The target is a YkgJ family cysteine cluster protein from Candidatus Bathyarchaeota archaeon.

Target sequence: MDTTEMLFVPWQRIADWKCTACGLCCRAYSVVLNFQEWLNIVKNYGVDKTVSGLDKLFIKRRSDGSCIFLYKFSNMYLCGIQHMKPKACKLWPFKVLSKPKFGYADEAVYRYRGNKLYVYADPMCPGIRYGKPTYEFANSTLREFVEIALGVRRAQYKTTADLGFLQLNVPFRF

Starting minibinder sequence: MLSEEIRSHTIPLLMFNGYSAEEIMTFADEELIERAEEVVQSDDDIPFHPMPHDEADEYIRAVQ

In silico complex, binder last:
């Protein structure tokens, strides 16, 4: 009950995280794109794989709501464009903010190179283990998410490395 | 040089977000991209996080 009433959980209540390839982020959420990501998808897969609305760009969804690039391999849900995975997909389940938008500021504060940030996690992600943060989570895993959010890191290794190389690099359309 | 497919979808994006067709006609490819990047920036201090479907649908419906 407690976490279901909390929109987002401050990071200091999270022991660690790992991706379980459950596909929830790709099935339950719309992927927001920046313009460069949109350009890359259009160039490689066509504009019909995207949709726009006001000042937002999204990856197109199938009729069941899932991302058009989602595929199932064995018992895992994987991204068909892992080699150009959008920032939004790299960041989920975490939200990295400059203000304590979802409360619990003392438990959400994360300091990075003079920046005071507020980090939360979406409690829908099954890869979250609750508890006191481990050293590795706080200083390596979450740091990677923060660096991706701030744009100082492009590659994501610590949080999805085990799944990243399982994805076959097969050109779908080109 | 941007493809016509890209230009034809970027121009409406800019027009819906405050640019006139007249202004856009003056843009070289580099400026077209720069302006589109500025329009599609993250809200406030939220850097391109995924969005619930119902919220995304509100943005999409707004241009229909």
């Amino acid at each position: 009950m407690d976490t279901t009433e909390m929109l987002f959980v401050p990071w200091q209540r999270i022991a660690d995280w790992k991706c379980t390839a459950c596909g929830l982020c790709c099935r339950a959420y719309s992927v927001v794109l920046n313009f460069q990501e949109w350009l890359n998808i259009v160039k490689n897969y066509g504009v019909d794989k995207t949709v726009s609305g006001l000042d937002k760009l999204f990856i197109k969804r199938r009729s069941d709501g899932s991302c058009i690039f989602l595929y199932k391999f064995s018992n895992m849900y994987l991204c068909g464009i892992q080699h150009m995975k959008p920032k939004a997909c790299k960041l989920w389940p975490f939200k990295v903010l400059s203000k304590p938008k979802f409360g619990y500021a003392d438990e959400a504060v994360y300091r990075y190179r003079g920046n005071k940030l507020y980090v939360y996690a979406d409690p829908m992600c099954p890869g979250i283990r609750y508890g006191k943060p481990t050293y590795e989570f706080a200083n390596s895993t979450l740091r990677e998410f923060v660096e991706i959010a701030l744009g100082v890191r492009r590659a994501q290794y610590k949080t999805t490395a085990d799944l990243g190389f399982l994805q076959l690099n097969v050109p779908f359309r080109f | 040089m941007l493809s016509e497919e890209i230009r034809s979808h970027t121009i409406p994006l800019l027009m819906f977000n405050g640019y006139s067709a007249e202004e856009i006609m003056t843009f070289a490819d580099e400026e077209l991209i720069e302006r589109a990047e500025e329009v599609v920036q993250s809200d406030d201090d939220i850097p391109f996080h995924p969005m619930p479907h119902d919220e995304a649908d509100e943005y999409i419906r707004a241009v229909q």

All structures and effects described here come from computational prediction, and binding has not been measured.

The first step mutates Leu13 to Phe in helix 1 of the binder and is predicted to be tolerated. Leucine rests against target Phe35, whereas the larger ring lies against target Asp55 and Leu57. Nearby contacts also rearrange, and gains may offset losses. The starting design remains the template.

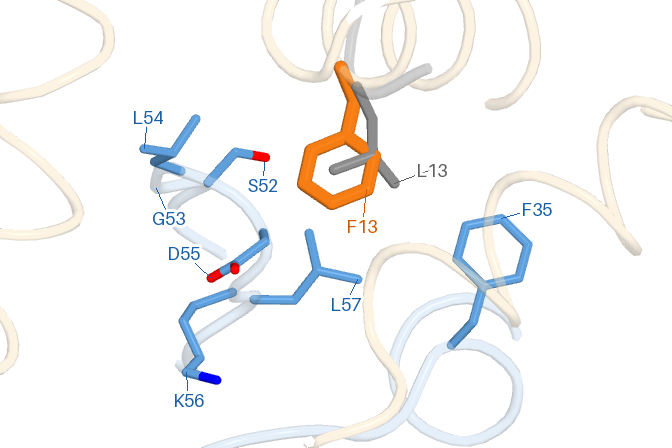
Leu13 to Phe near target Phe35, Asp55 and Leu57, with the old side chain gray, the new one orange and target residues blue. In every panel, a dashed line is a polar contact in that particular model; only those that persist from model to model count as bonds in the text.

Mutating His9 to Leu, also in binder helix 1, leaves predicted affinity about the same, and the template is unchanged. Both side chains pack on target Trp38 and Val47, suggesting that this nonpolar patch does not specifically need an imidazole.

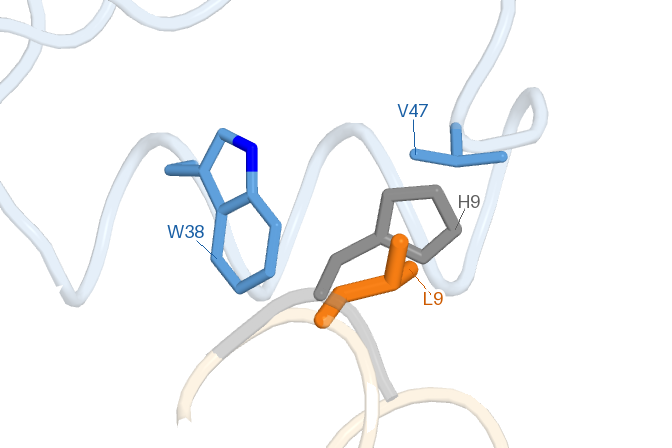
His9 to Leu with target Trp38 and Val47.

Pro47 to Glu, in the binder loop between helices 3 and 4, is predicted to be neutral and is not retained. Proline only grazes target Lys87, Leu91 and Ala149, and glutamate only grazes Val96. Binder His49 loses contact with target Leu91 and Val96 at no evident cost.

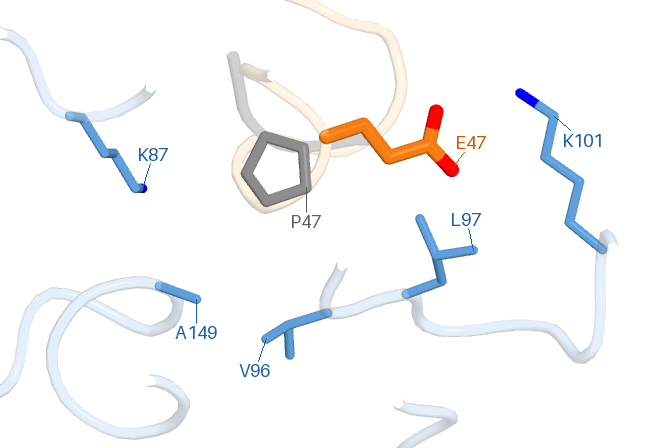
Pro47 to Glu with target Lys87, Val96, Leu97 and Ala149.

Glu5 to Phe, in binder helix 1, is expected to reduce affinity and is discarded. Either residue packs on target Val47, so the contacts do not explain the decline.

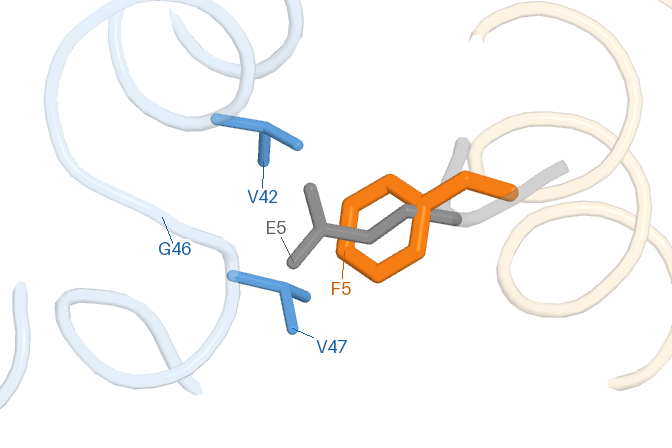
Glu5 to Phe with target Val42, Gly46 and Val47.

His53 to Trp, in binder helix 4, is predicted to be tolerated but does not replace the template. Histidine hydrogen-bonds to target Arg27, Ser30, Arg61 and Gly65, largely through their backbone, and packs on Ala28, Tyr29 and Arg61. Tryptophan keeps only the Arg61 packing. New interactions may compensate: binder Gln41 forms a backbone hydrogen bond with target Asp55, and binder Asp44 a salt bridge with target Lys95.

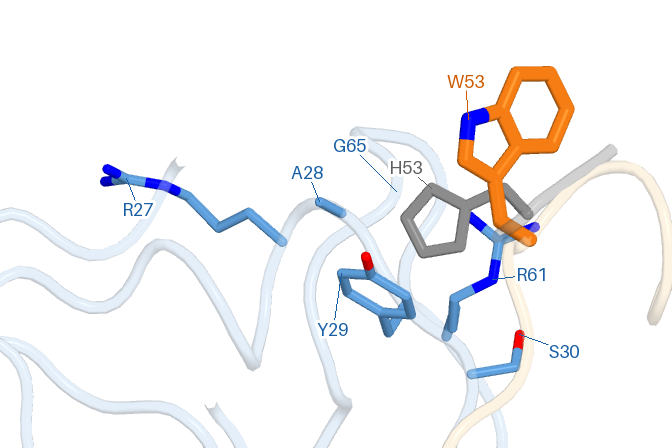
His53 to Trp with target Arg27 through Ser30, Arg61 and Gly65.

With Phe48 to Tyr in the binder loop, predicted affinity holds steady, and the template stays. Both rings lie against target Val32, Leu33 and Asn34, although tyrosine loses the backbone hydrogen bond to target Ala88.

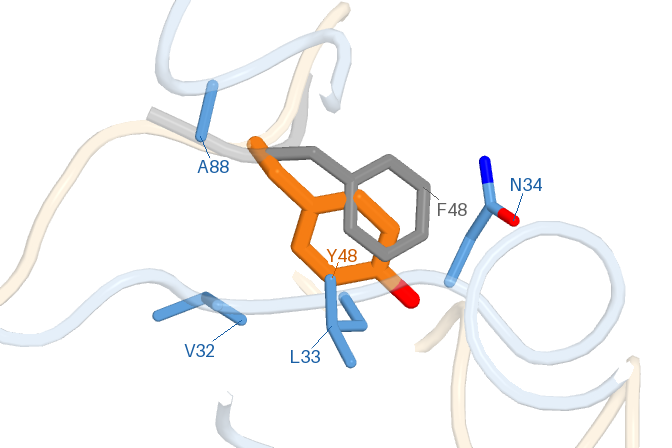
Phe48 to Tyr with target Val32, Leu33, Asn34 and Ala88.

Asp43 to Ser, in the same binder loop, is predicted to be advantageous. Aspartate forms a salt bridge with target Lys56 but also sits near the negatively charged target Asp55. Serine makes no persistent target contact, so relief of repulsion plausibly outweighs the lost ion pair. Hydrogen bonds also appear from binder Glu5 to the backbone of target Val47 and from the backbone of binder Pro47 to target Lys87. The Ser43 variant becomes the template.

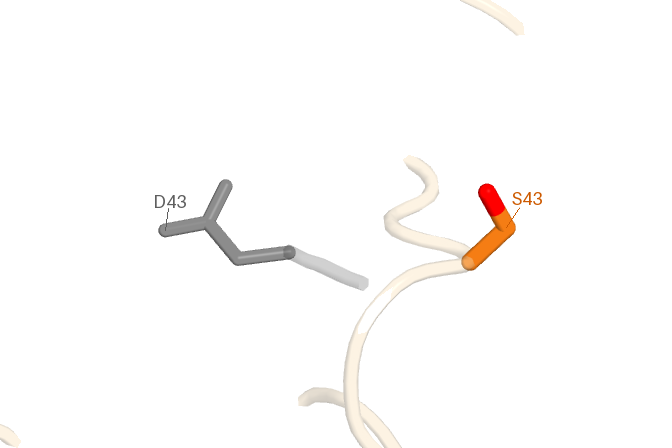
Asp43 to Ser, with the old binder superimposed on the new pose and no target residue near enough to draw.

Predicted affinity falls when His49 in the binder loop is mutated to Glu, and histidine is kept. It packs on target Leu91 and Lys95 and hydrogen-bonds to the Val96 backbone. Glutamate offers only a salt bridge to Lys95, and the backbone bonds of binder Pro47 and Phe48 disappear. The ion pair seems a poor substitute for a well-seated loop.

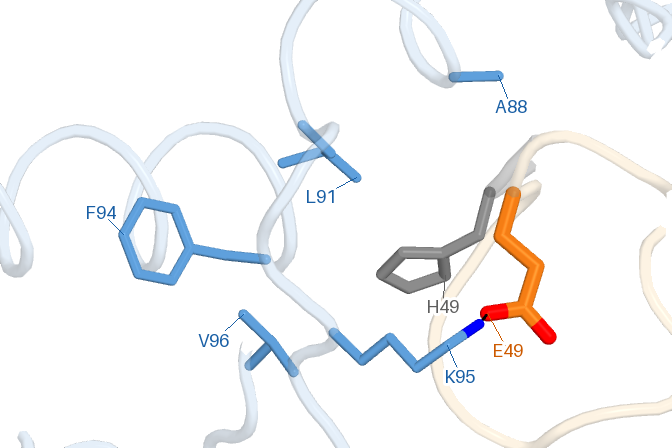
His49 to Glu with target Leu91, Lys95 and Val96.

Phe48 to Tyr, now applied to the Ser43 template, is expected to hurt and is set aside. Phenylalanine here contacts target Leu33, Asn34 and Lys87 and forms a backbone bond with Ala88, while tyrosine keeps only Asn34. Binder Pro47 and His49 lose hydrogen bonds too. Given the earlier neutral result, the cost of the hydroxyl apparently depends on how the loop sits.

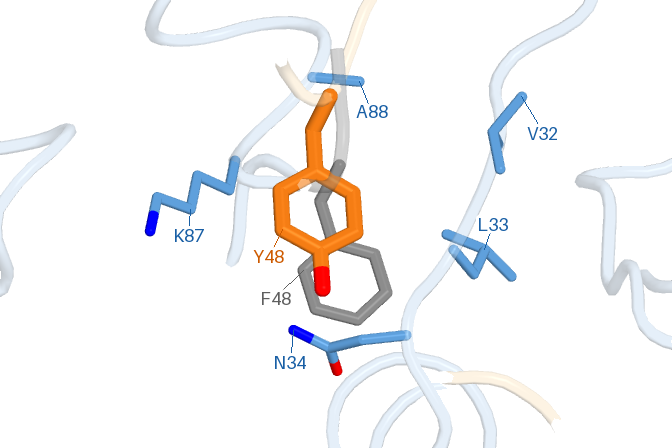
Phe48 to Tyr with target Leu33, Asn34, Lys87 and Ala88.

Binder mutation His9 to Glu is predicted to be damaging, leaving the template as it is. Glutamate preserves the packing on target Trp38 and Val47 and adds a hydrogen bond to Ser52, while binder Pro47 loses its bond to target Lys87. These changes give no clear explanation.

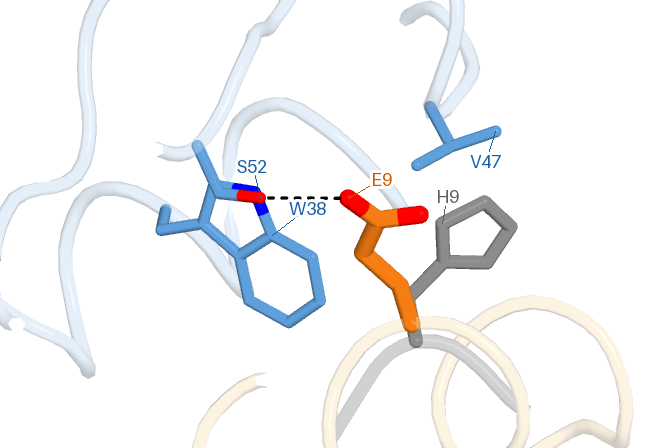
His9 to Glu with target Trp38, Val47 and Ser52.

Ala56 to Ser, in binder helix 4, is expected to reduce affinity sharply and is rejected. The alanine methyl packs on target Phe58. The serine variant cannot be placed reliably on the target, so its contacts are unknown, but a hydroxyl may be poorly suited to this nonpolar spot.

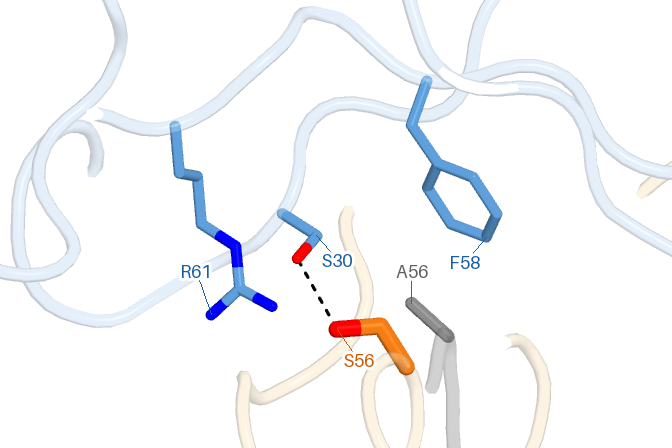
Ala56 to Ser with target Ser30, Phe58 and Arg61.

For Ile33 to Trp in binder helix 3, predicted affinity falls steeply, so isoleucine stays. Both residues pack on target Phe35, but with tryptophan, binder Leu13 shifts from Phe35 to target Asp55, and binder Ile6 loses target Lys43. The bulky indole may crowd Phe35 and displace helix 1.

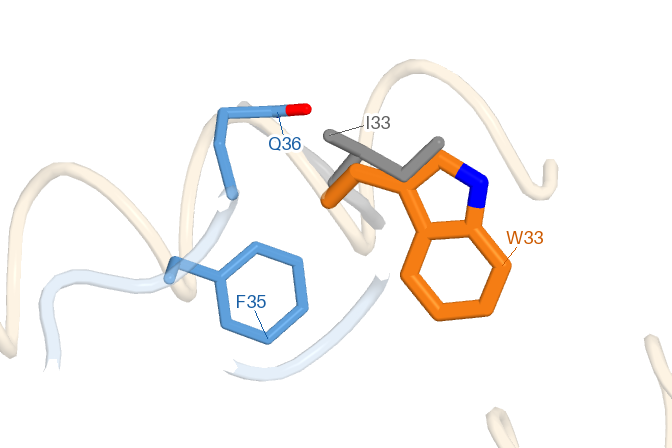
Ile33 to Trp with target Phe35 and Gln36.

Ile6 to Trp, in binder helix 1, is predicted to be tolerated and is not carried forward. Isoleucine packs on target Trp38, Leu39, Val42 and Lys43. Tryptophan touches only Trp38 and Leu39, its broad face perhaps making up for the lost partners.

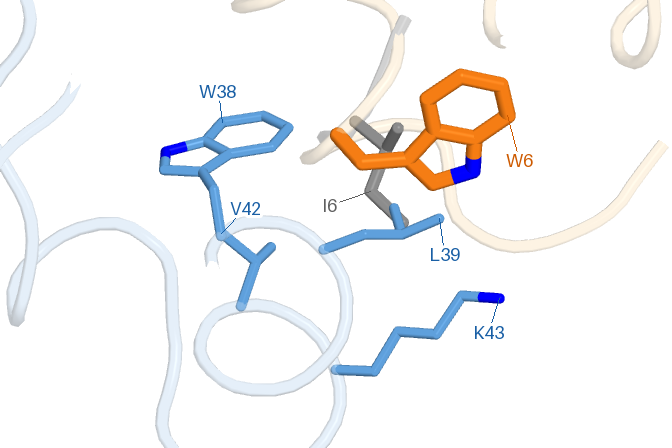
Ile6 to Trp with target Trp38, Leu39, Val42 and Lys43.

Asp57 to Tyr, in binder helix 4, is predicted to be strongly damaging and is dropped. Aspartate forms a salt bridge with target Arg61, whereas tyrosine finds no lasting partner, and the bond from binder Pro47 to target Lys87 also goes. The charge pair probably helps anchor this helix.

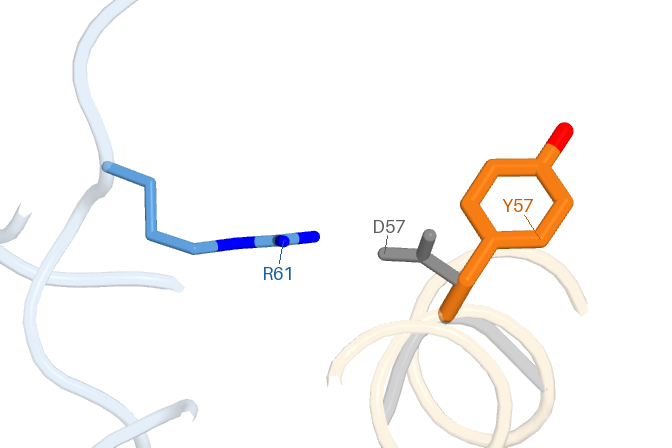
Asp57 to Tyr with target Arg61.

Thr10 to Ile, in binder helix 1, is expected to enhance affinity. Threonine packs on target Phe35, and isoleucine reaches both Phe35 and Trp38. A larger, wholly nonpolar side chain likely suits these aromatic rings, even though binder Leu13 leaves Phe35 and binder Glu5 loses its hydrogen bond. The template now carries Ile10 and Ser43.

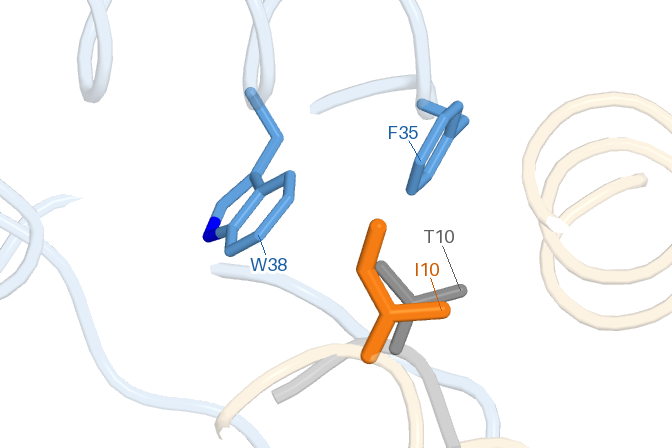
Thr10 to Ile with target Phe35 and Trp38.

Asp45 to Phe, in the binder loop, is expected to hurt and is not adopted. Both residues touch target Ser98, but only aspartate hydrogen-bonds to it. Binder Ile46 also loses target Leu150, and the backbone bonds of binder Pro47 and Phe48 break, suggesting that Asp45 helps position the loop.

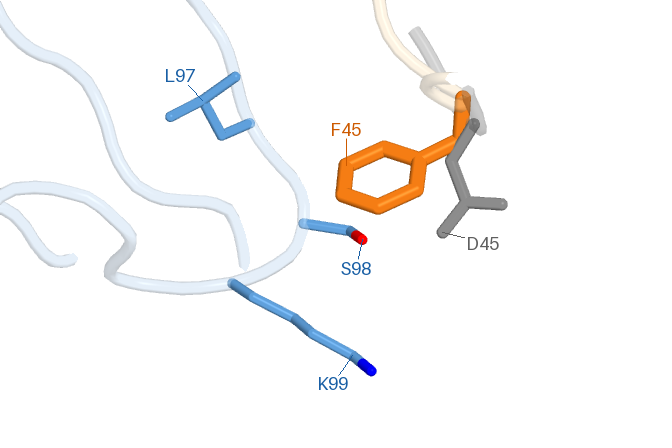
Asp45 to Phe with target Leu97, Ser98 and Lys99.

On the Ile10 template, binder mutation His9 to Glu is predicted to be tolerated, and histidine remains. Packing on target Trp38 and Val47 persists, this time without a bond to Ser52. Binder Pro47 again loses target Lys87, so that loss alone is unlikely to explain the earlier penalty.

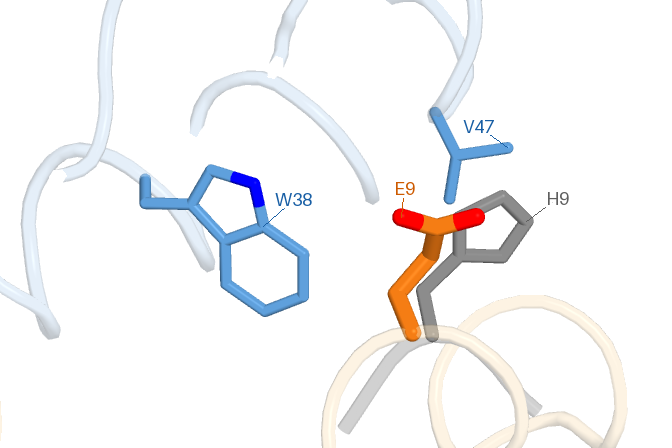
His9 to Glu with target Trp38 and Val47.

Predicted affinity falls with binder mutation Glu5 to Phe on this template, and glutamate is kept. Packing on target Val47 continues and binder Leu2 gains target Leu39, while binder Pro47 loses its bond to target Lys87 and binder His53 its packing on target Ser30. The cause remains unclear.

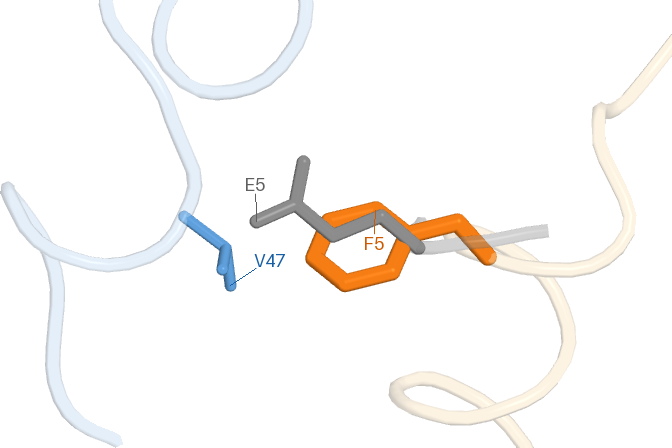
Glu5 to Phe with target Val47.

The best design combines Asp43 to Ser with Thr10 to Ile. It is predicted to bind far better than the starting design, with a confidently modelled interface.

Final sequence: MLSEEIRSHIIPLLMFNGYSAEEIMTFADEELIERAEEVVQSSDDIPFHPMPHDEADEYIRAVQ

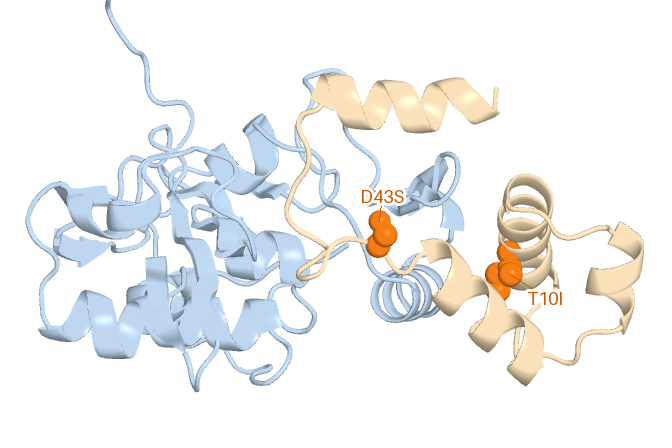
The final complex, with the target pale blue, the binder pale orange and the mutated side chains as orange spheres.

The predictions favor nonpolar packing on the target helix bearing Phe35 and Trp38, supplied by binder Ile6, Ile10 and Ile33. Tryptophan is accepted at binder position 6 but strongly disfavored at 33, and Glu5 is preferred to phenylalanine. In binder helix 4, they favor small, nonpolar Ala56 against target Phe58 and acidic Asp57 opposite target Arg61. Even serine at 56 is heavily penalized, as is tyrosine at 57, whereas position 53 accepts tryptophan.

In the binder loop, the predictions favor Asp45 as a hydrogen-bond partner for target Ser98, Phe48 against target Leu33 and Asn34, and His49 along target Leu91, Lys95 and Val96. They favor a small, uncharged residue at binder position 43, avoiding a negative charge beside target Asp55. Glutamate at binder position 9 and tyrosine at 48 are best avoided, since each is predicted to be neutral or damaging depending on the template.